# Side-chain substitutions in a minibinder against a dCTP deaminase/dUTP pyrophosphatase

A glutamate on one strand of the target met the starting binder in two ways, pairing with an arginine and lying against a phenylalanine ring. The target was the dCTP deaminase/dUTP pyrophosphatase of Halohasta litchfieldiae, and the binder was a helical protein of 69 residues. All structures and binding effects described here were computed, and none was measured.

Target sequence: MFESGALVGQHISPIADTQLQPNGVDLTAAKIYKQIGTGRIGRDGKEIGDREEVEPVDGTFTLEPGAYIVQYGETVHIPEEHIGFIYPRSSLMRNSCMLHTAVWDAGYEGKGEGLLEVHHEIEIEQGARIAQIVFAEADHDGTYDGSYQGENVD

Starting binder sequence: HREFASIDELLEWFRREFREIKERTGNKRFSEKDPEFVIRVSRSDYDKGEITQEQAQDDLLLRLKYLAR

The predicted pose of the binder on its target:
């Protein structure tokens, strides 16, 4: 069962009224990065490649076609018995963009990150709503114990 | 609207109001622990200067409005 936006919103901070949707909460674009170094995925570990922050000009990110990492502006906590999914707002897709994430495990807390695919030049204001997070009830074996717990909250 | 003497007073008021509204409405969709995440993050953001007390109050009032629905 997927939760109402009002319930999802109690696990996200800060929020504004415009972010609360019937079935989830919109997330905002706080920072954008471009990967510049090689990452590595090994059998026993991982290494995230170096990245460079894209600076907004007059509060706006102007992005050429390419792949980017977006850091959301909101702290999200995934409660027990739930997992989270993020989907792009339709305005991103209608402007030739896609936004991908992994599954958000129960117990995760942080300002998450997503892969933003840009297929045609786009302008995104810093703090614009670009995604929606939804929570599904799910059974789980343990809670999030990954490398990104507490990420980006500074 | 209402003024609070400190961020601590605001956050404690929110905790009490959340509990009171939930009990009064019989709302079982929300946990009694749900306000603690919001309180902790709002306090941290306030301490870092990222939000003002008034901004925190606006956020908290919004949450109480949706709880009461």
């Amino acid at each position: 069962m997927f939760e109402s936006g009002a319930l999802v919103g109690q696990h996200i901070s800060p929020i504004a009224d415009t972010q609360l949707q019937p079935n989830g909460v919109d997330l905002t674009a706080a920072k954008i990065y471009k990967q510049i170094g090689t990452g590595r995925i090994g059998r026993d570990g991982k290494e995230i490649g170096d990245r460079e922050e894209v600076e907004p000009v007059d509060g706006t990110f102007t992005l050429e076609p390419g792949a980017y990492i977006v850091q959301y502006g909101e702290t999200v906590h995934i409660p027990e018995e739930h997992i989270g999914f993020i989907y792009p707002r339709s305005s991103l897709m209608r402007n030739s963009c896609m936004l991908h994430t992994a599954v958000w495990d129960a117990g995760y807390e942080g300002k998450g990150e997503g892969l933003l695919e840009v297929h045609h030049e786009i302008e995104i204001e810093q703090g614009a709503r670009i995604a929606q997070i939804v929570f599904a009830e799910a059974d789980h074996d343990g809670t999030y114990d990954g490398s990104y717990q507490g990420e980006n909250v500074d | 609207h209402r003024e609070f003497a400190s961020i601590d007073e605001l956050l404690e008021w929110f905790r009490r109001e959340f509990r009171e509204i939930k009990e009064r409405t019989g709302n079982k969709r929300f946990s009694e622990k749900d306000p603690e995440f919001v309180i902790r993050v709002s306090r941290s953001d306030y301490d870092k200067g990222e939000i003002t007390q008034e901004q925190a109050q606006d956020d908290l009032l919004l949450r109480l409005k949706y709880l009461a629905r």

Binder helix 2 faced that glutamate, Glu109, and the nearby target residues Thr75 and His77. Helix 3 ran along the target segment from Ala6 to Leu20. Every substitution was made in the binder, on the running best, beginning with this design.

## Trial 1: Phe37 to Ser

Phe37, in helix 2, lay against target His11, Ile12, Ser13, Thr75, His77 and Glu109. Its replacement with serine was strongly disfavored by the calculation. The variant could not be placed reliably on the target, probably because a small polar side chain could not fill the space the ring had occupied.

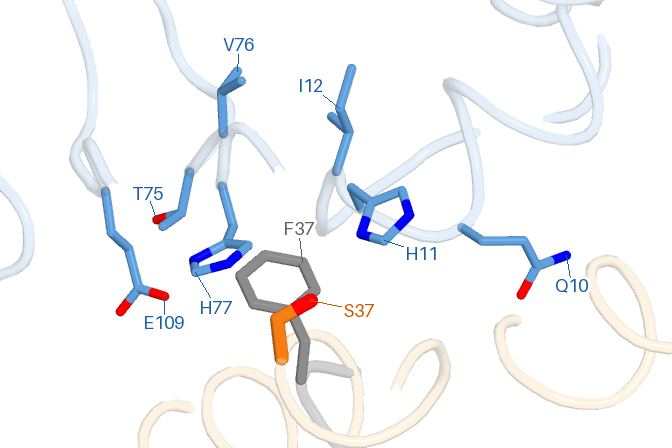
Phe37 to Ser, with the old side chain in gray, the new one in orange and target residues, including His11, Thr75, His77 and Glu109, in blue. Each close-up shows one of several predicted models, with close polar atoms joined by dashes; a bond that most other predictions lack is treated as absent in the text.

## Trial 2: Val41 to Thr

One helical turn further on, Val41 rested against target Ser13 and Thr75. Predicted affinity was higher with threonine, and this variant became the running best. Thr41 itself only grazed target Ser13, but binder Phe18 and Val38 now reached target Gln10, and binder Asp34 hydrogen-bonded to target His11. Binder Phe30 left Gln10, while binder Lys48 and Asp59 lost hydrogen bonds to the target backbone. Threonine keeps the branched shape of valine and adds a hydroxyl, which may have suited these polar neighbors.

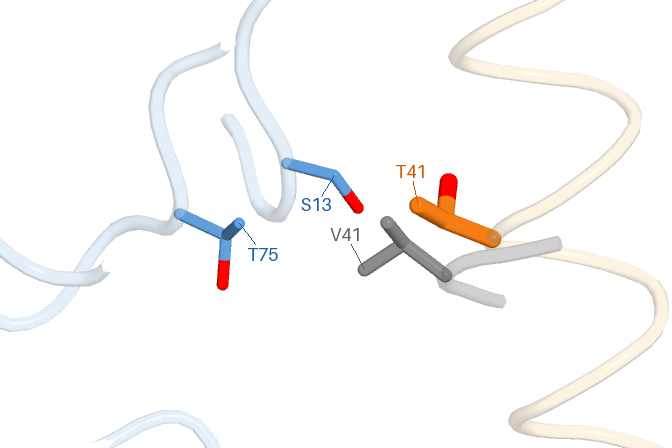
Val41 to Thr, beside target Ser13 and Thr75.

## Trial 3: Phe18 to Lys, Phe30 to Tyr and Val38 to Gln

Binder Phe18 and Val38 had touched target Gln10, and the loop residue Phe30 had touched target Leu7. Together the substitutions were expected to hurt greatly, and no dependable binding arrangement emerged. Each made a nonpolar position more polar, which could have disturbed the interface or the binder's own packing, but their effects could not be separated.

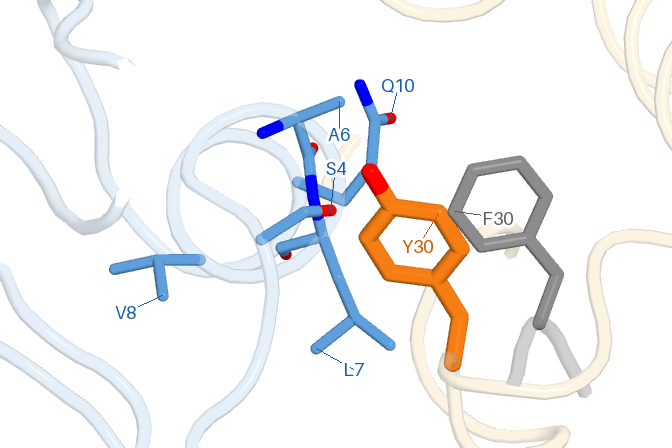
Phe30 to Tyr, with the variant overlaid on the earlier design's pose, near target Ala6, Leu7 and Gln10.

## Trial 4: Arg29 to Glu, Leu62 to Ile and Leu67 to Pro

Binder Arg29 had formed salt bridges with target Glu3 and Glu137 and touched Met1. In helix 3, Leu62 had covered target Ala16, Asp17 and Leu20, and Leu67 had met target Gln10. The combination was expected to reduce affinity. The binder shifted, leaving Glu29 brushing target Ala6 and Gln10, Ile62 against target Ile15, Ala16 and Asp17, and Pro67 without a lasting partner. Charge reversal near glutamates and a proline in a helix were both plausible causes, though neither was isolated.

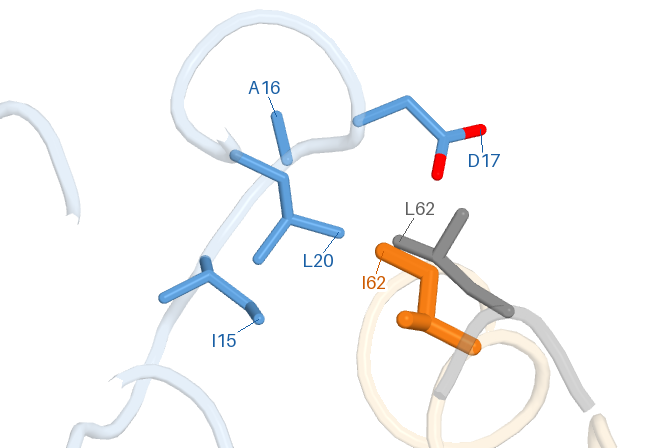
Leu62 to Ile, with target Ile15, Ala16, Asp17 and Leu20.

## Trial 5: Phe37 to Trp

The ring of binder Phe37 spanned the target from His11, Ile12 and Ser13 to the strand residues Thr75, His77 and Glu109. With tryptophan, predicted affinity was much lower. Trp37 kept those partners, reached target Gln10 and hydrogen-bonded to Glu109, so the contacts did not explain the loss. Taken with the serine result, this suggested a site sized for a phenyl ring.

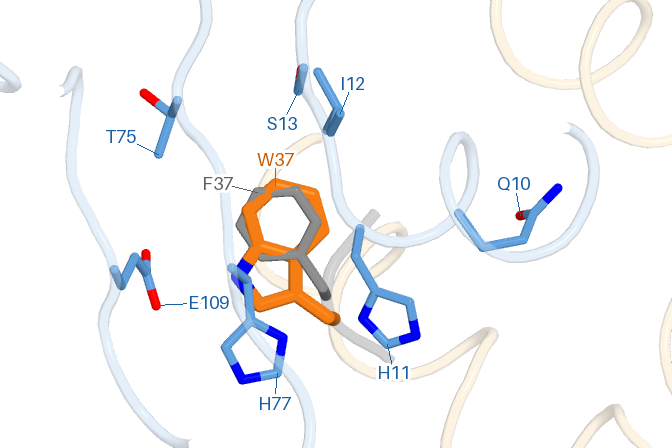
Phe37 to Trp, among target Gln10, His11, Thr75, His77 and Glu109.

## Trial 6: Arg63 to Lys

Arg63, in helix 3, hydrogen-bonded to the backbone of target Gly9 and Ile12 and leaned on Ile15. Lysine alone was disfavored by the calculation. It kept those hydrogen bonds and exchanged the Ile15 contact for packing and a backbone hydrogen bond at target Gln10. The contacts that binder Phe18, Asp34 and Val38 had gained in trial 2 disappeared, and in this background the exchange may have been a poor one.

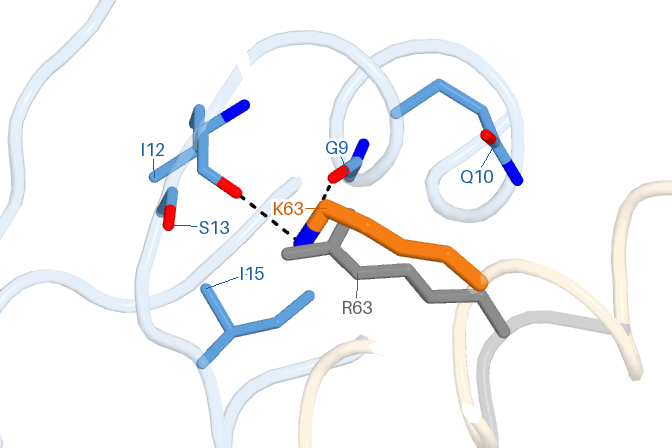
Arg63 to Lys, with target Gly9, Gln10, Ile12 and Ile15.

## Trial 7: Arg29 to Lys, Leu62 to Met and Arg63 to Lys

These conservative substitutions involved the salt bridges of Arg29 to target Glu3 and Glu137, the packing of Leu62 against target Ala16, Asp17 and Leu20, and the bonds of Arg63 to the target backbone. The set was expected to hurt. Lys29 kept Glu3 and touched target Leu7 but lost Glu137, Met62 traded Leu20 for target Ile15, and Lys63 behaved as before. Because Lys63 alone had been disfavored, the cost of the other substitutions remained unknown.

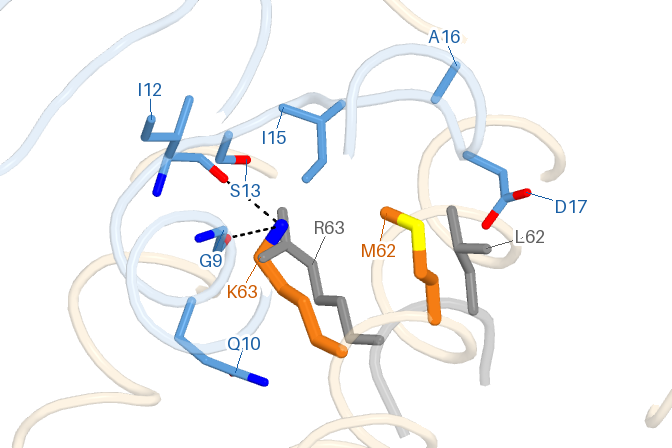
Arg63 to Lys and Leu62 to Met, along target Gly9, Gln10, Ile12, Ile15, Ala16 and Asp17.

## Trial 8: Tyr66 to Leu

Near the end of helix 3, Tyr66 hydrogen-bonded to target Asp17 and lay against Leu20. On its own, leucine was expected to reduce affinity sharply. It retained Leu20 but had no hydroxyl for Asp17, and binder Phe18, Asp34 and Val38 again lost their contacts. The rest of this design apparently did not compensate for those losses.

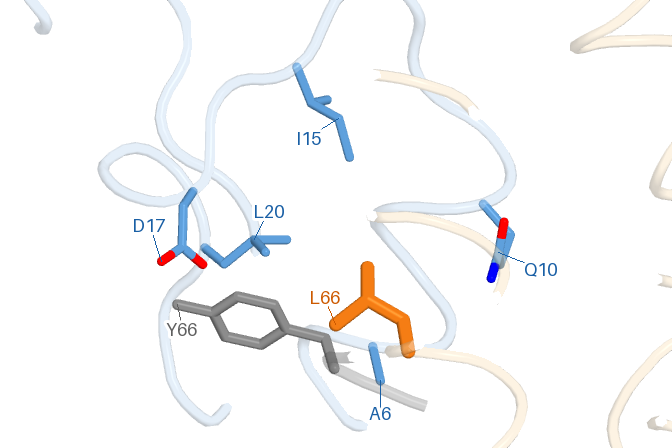
Tyr66 to Leu, near target Ala6, Asp17 and Leu20.

## Trial 9: Asp45 to Leu

Asp45, in helix 2, had no persistent partner on the target. Leucine lowered the predicted affinity. It made a new contact with target Pro14, while the contacts of binder Phe18, Asp34 and Val38 were lost. A small nonpolar contact at the rim may not have repaid the removal of a well-solvated charge.

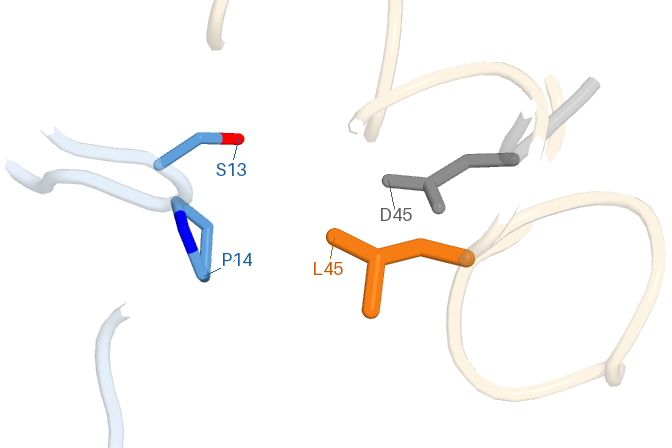
Asp45 to Leu, beside target Ser13 and Pro14.

## Trial 10: Phe14 to Pro

Binder Phe14, in helix 1, made only glancing contact with target Gln10. The calculation strongly disfavored proline, which made no lasting contact with the target. With so little interface at stake, the likelier cause lay within the binder, since proline lacks the backbone amide hydrogen that a helix uses and cannot supply the packing of an aromatic ring.

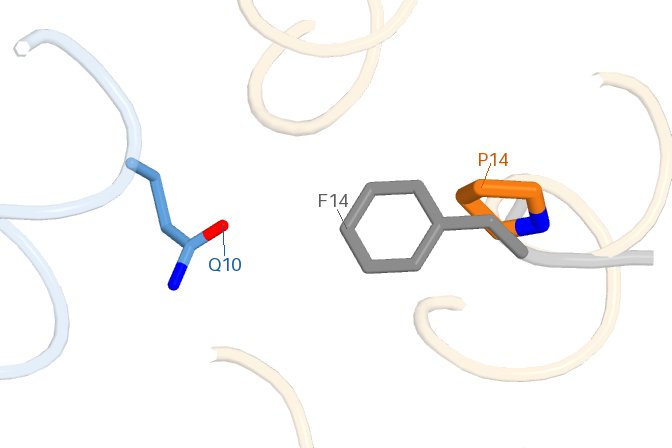
Binder Phe14 to Pro, with target Gln10.

## Trial 11: Asp59 to His

Asp59, in helix 3, only brushed target Ile15 in the running best, although it had hydrogen-bonded to that residue's backbone in the starting design. Histidine was expected to hurt badly. His59 found no stable partner on the target. A compact carboxylate can accept hydrogen bonds from backbone amides, and the bulkier, largely neutral ring was probably a poor substitute beside this target loop.

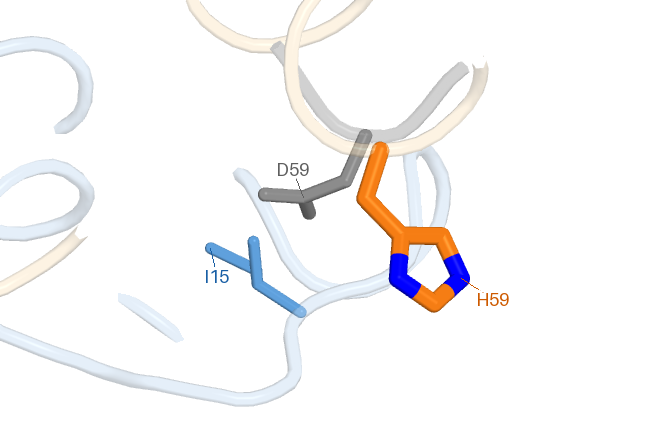
Asp59 to His, beside target Ile15.

## Trial 12: Leu62 to Arg

Binder Leu62 sat over target Ala16, Asp17 and Leu20. Predicted affinity was lower with arginine. Arg62 only skimmed Asp17, forming no salt bridge, and binder Arg63 lost its contact with target Ile15. Despite its aspartate, this patch seemed to prefer nonpolar packing to an opposite charge.

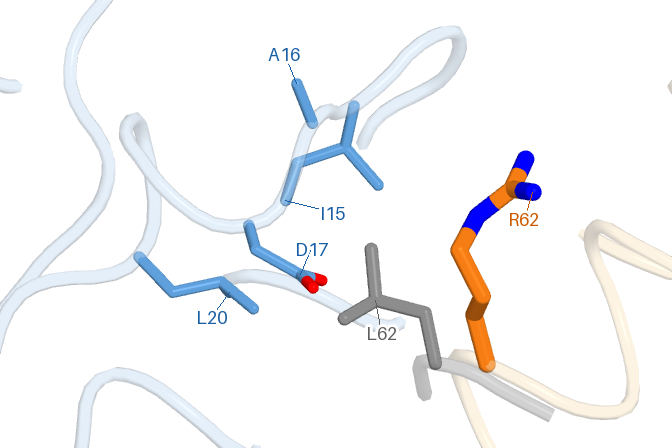
Leu62 to Arg, with target Ile15, Ala16, Asp17 and Leu20.

## Trial 13: Phe30 to Val, Arg63 to Lys and Tyr66 to Leu

Binder Phe30 had touched target Leu7, Arg63 had bonded to the backbone of target Gly9 and Ile12, and Tyr66 had engaged target Asp17 and Leu20. The combination was expected to enhance affinity, and all three substitutions joined Thr41 in the running best.

Val30 lightly touched target Leu7 and Gln10, Lys63 kept the backbone bonds and added Gln10, and Leu66 lay against target Ala6 and Leu20. In helix 2, Phe37 gained target Val76 and Thr41 settled against target Ser13 and Thr75. Binder Phe18, Asp34 and Val38 lost their contacts here too, so those were evidently dispensable. Lys63 and Leu66 had each been disfavored alone, which showed that their effects depended on context. The smaller residue at position 30 may have let the helices seat differently, but Val30 was never tried by itself.

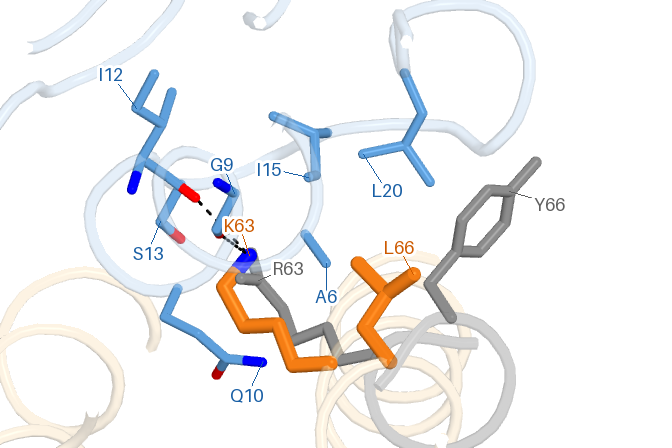
Arg63 to Lys and Tyr66 to Leu, with target Ala6, Gly9, Gln10, Ile12 and Leu20.

## Trial 14: Arg40 to Asn

Arg40, in helix 2, formed the salt bridge with target Glu109. Asparagine was disfavored by the calculation. Shorter and uncharged, it held no contact with the target, and the missing ion pair was the probable cause.

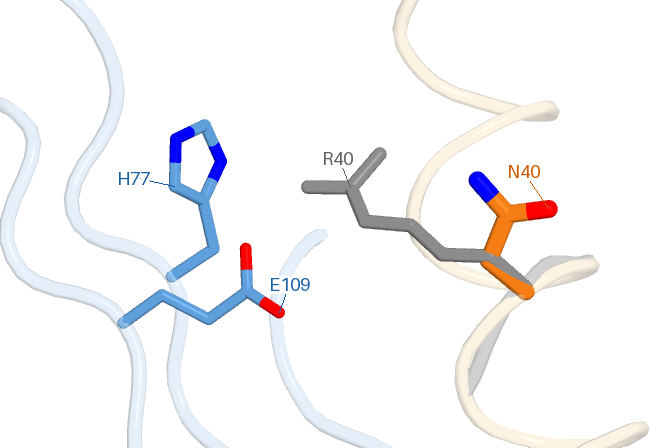
Arg40 to Asn, near target His77 and Glu109.

## Trial 15: Phe37 to Val, Lys48 to Pro and Asp59 to Phe

Binder Phe37 had filled its site beside target Thr75, Val76 and His77, and Lys48 had bonded to the backbone of target Val153 and touched Asp154. Binder Asp59 had by now hydrogen-bonded to target Ser13 and the Ile15 backbone while touching Pro14. Predicted affinity was far lower for this variant, which had no reliable placement on the target. Loss of the ring, a proline in helix 2 and removal of the carboxylate could each have contributed.

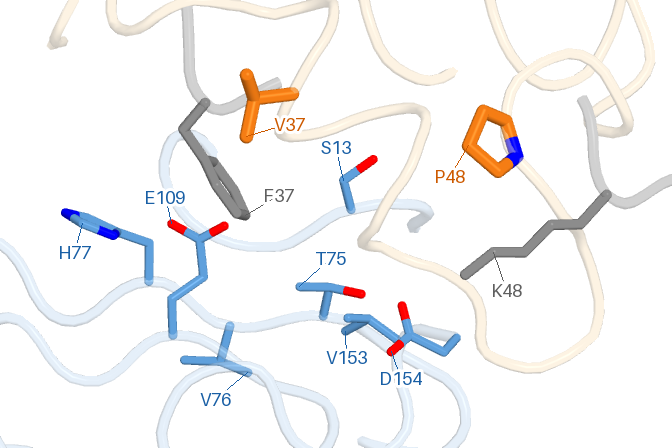
Phe37 to Val and Lys48 to Pro, with the variant overlaid on the earlier design's pose, near target Thr75, His77, Glu109, Val153 and Asp154.

## Trial 16: Ser44 to Leu

Ser44, in helix 2, just reached target Val153. Leucine left predicted affinity essentially unchanged, and the running best kept serine. Leu44 made no sustained contact, suggesting that this position contributed little with either side chain.

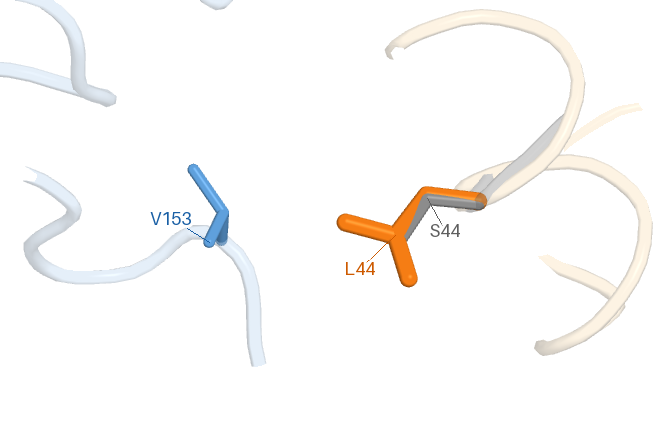
Ser44 to Leu, beside target Val153.

## Trial 17: Phe37 to Val, Lys48 to Ile and Leu66 to Ile

Binder Phe37 had bridged the target's His11 region and its strands, Lys48 had held target Val153 and Asp154, and Leu66 had covered target Ala6 and Leu20. These substitutions were expected to reduce affinity greatly, and the position of the binder became uncertain. The earlier single substitutions of Phe37 made the lost ring a likely cause, although the isoleucines could not be excluded.

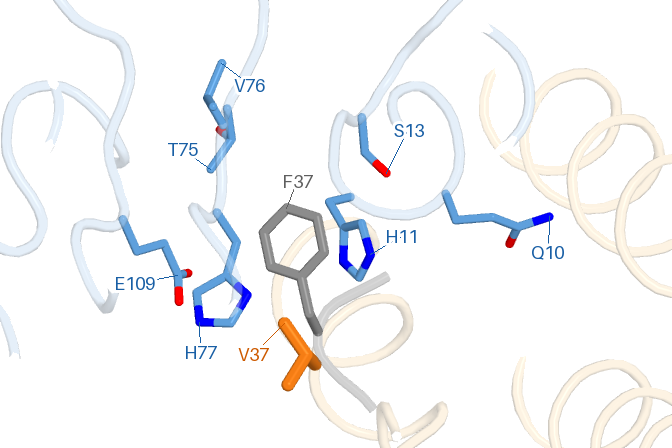
Phe37 to Val, among target His11, Ser13, Thr75, Val76, His77 and Glu109.

## Trial 18: Leu67 to Ser

Leu67, in helix 3, had only marginal contact with target Gln10. Serine was strongly disfavored by the calculation. It grazed Gln10 just as leucine had. Elsewhere, binder Ser44 bonded to the backbone of target Val153, and binder Asp45 paired with target Lys111, which also came near the like charge of binder Lys48. These changes did not account for so large a loss, and the leucine may instead have supported the binder's helix or core.

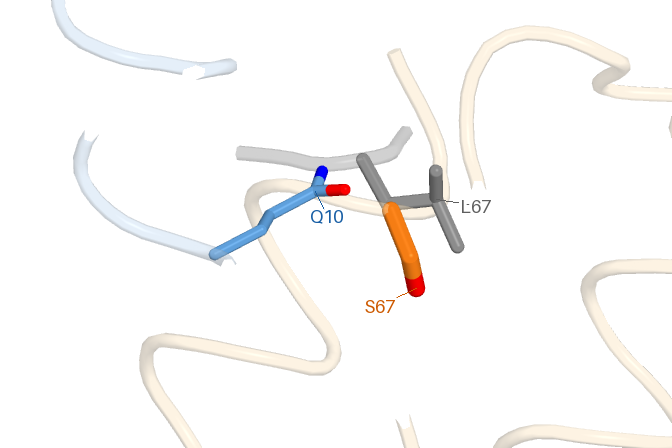
Leu67 to Ser, with target Gln10.

## Trial 19: Phe14 to Tyr

In the running best, binder Phe14 had no enduring contact with the target. Tyrosine was expected to help, and it was carried forward. Tyr14 only brushed target Gln10. Binder Asp59 lost its bond to target Ser13, binder Leu62 left target Leu20, and binder Lys48 approached target Lys111, so the contacts offered no clear reason for the gain. Unlike proline, tyrosine presumably preserved the helix and its aromatic packing while adding a hydroxyl near a polar neighbor.

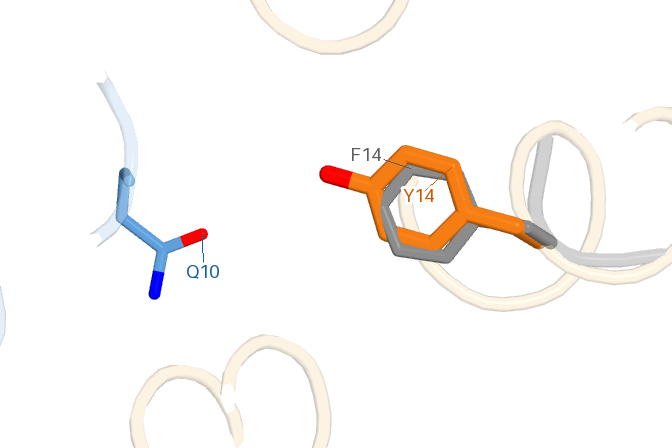
Phe14 to Tyr, with target Gln10.

## The final design and the preferences of the site

The best design overall carried Phe14 to Tyr, Phe30 to Val, Val41 to Thr, Arg63 to Lys and Tyr66 to Leu. It was strongly favored over the starting design by the calculation, and its interface was predicted with confidence.

Final binder sequence: HREFASIDELLEWYRREFREIKERTGNKRVSEKDPEFVIRTSRSDYDKGEITQEQAQDDLLLKLKLLAR

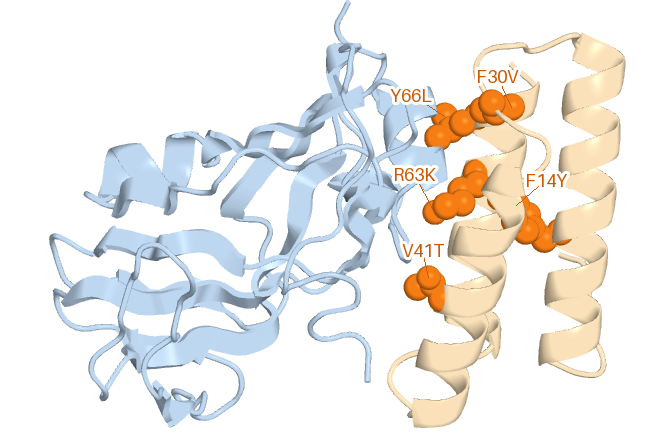
The whole final complex, with the target in pale blue, the binder in pale orange and the side chains that differ from the start as orange spheres.

The predictions favored an interface built around phenylalanine at binder position 37, set among target His11, Ile12, Ser13, Thr75, Val76, His77 and Glu109. Beside it, they favored arginine at 40 to pair with Glu109 and threonine at 41 against Ser13 and Thr75. On helix 3, they favored aspartate at 59 for the backbone of target Ile15, leucine at 62 over target Ile15 and Asp17, and a long basic side chain at 63 for the backbone of target Gly9 and Ile12. Lysine there and leucine at 66, against target Ala6 and Leu20, were favored only when introduced together with valine at 30. At the edges, binder Arg29 paired with target Glu3 and Glu137, and binder Glu50 with target Lys111, although neither was tested alone.

The predictions disfavored a smaller or larger residue at binder position 37, loss of the charge at 40, 45 or 59, arginine at 62, and every variant with a new proline in a helix. They also favored keeping an aromatic ring at 14, preferably tyrosine, and leucine at 67, even though both positions scarcely met the target.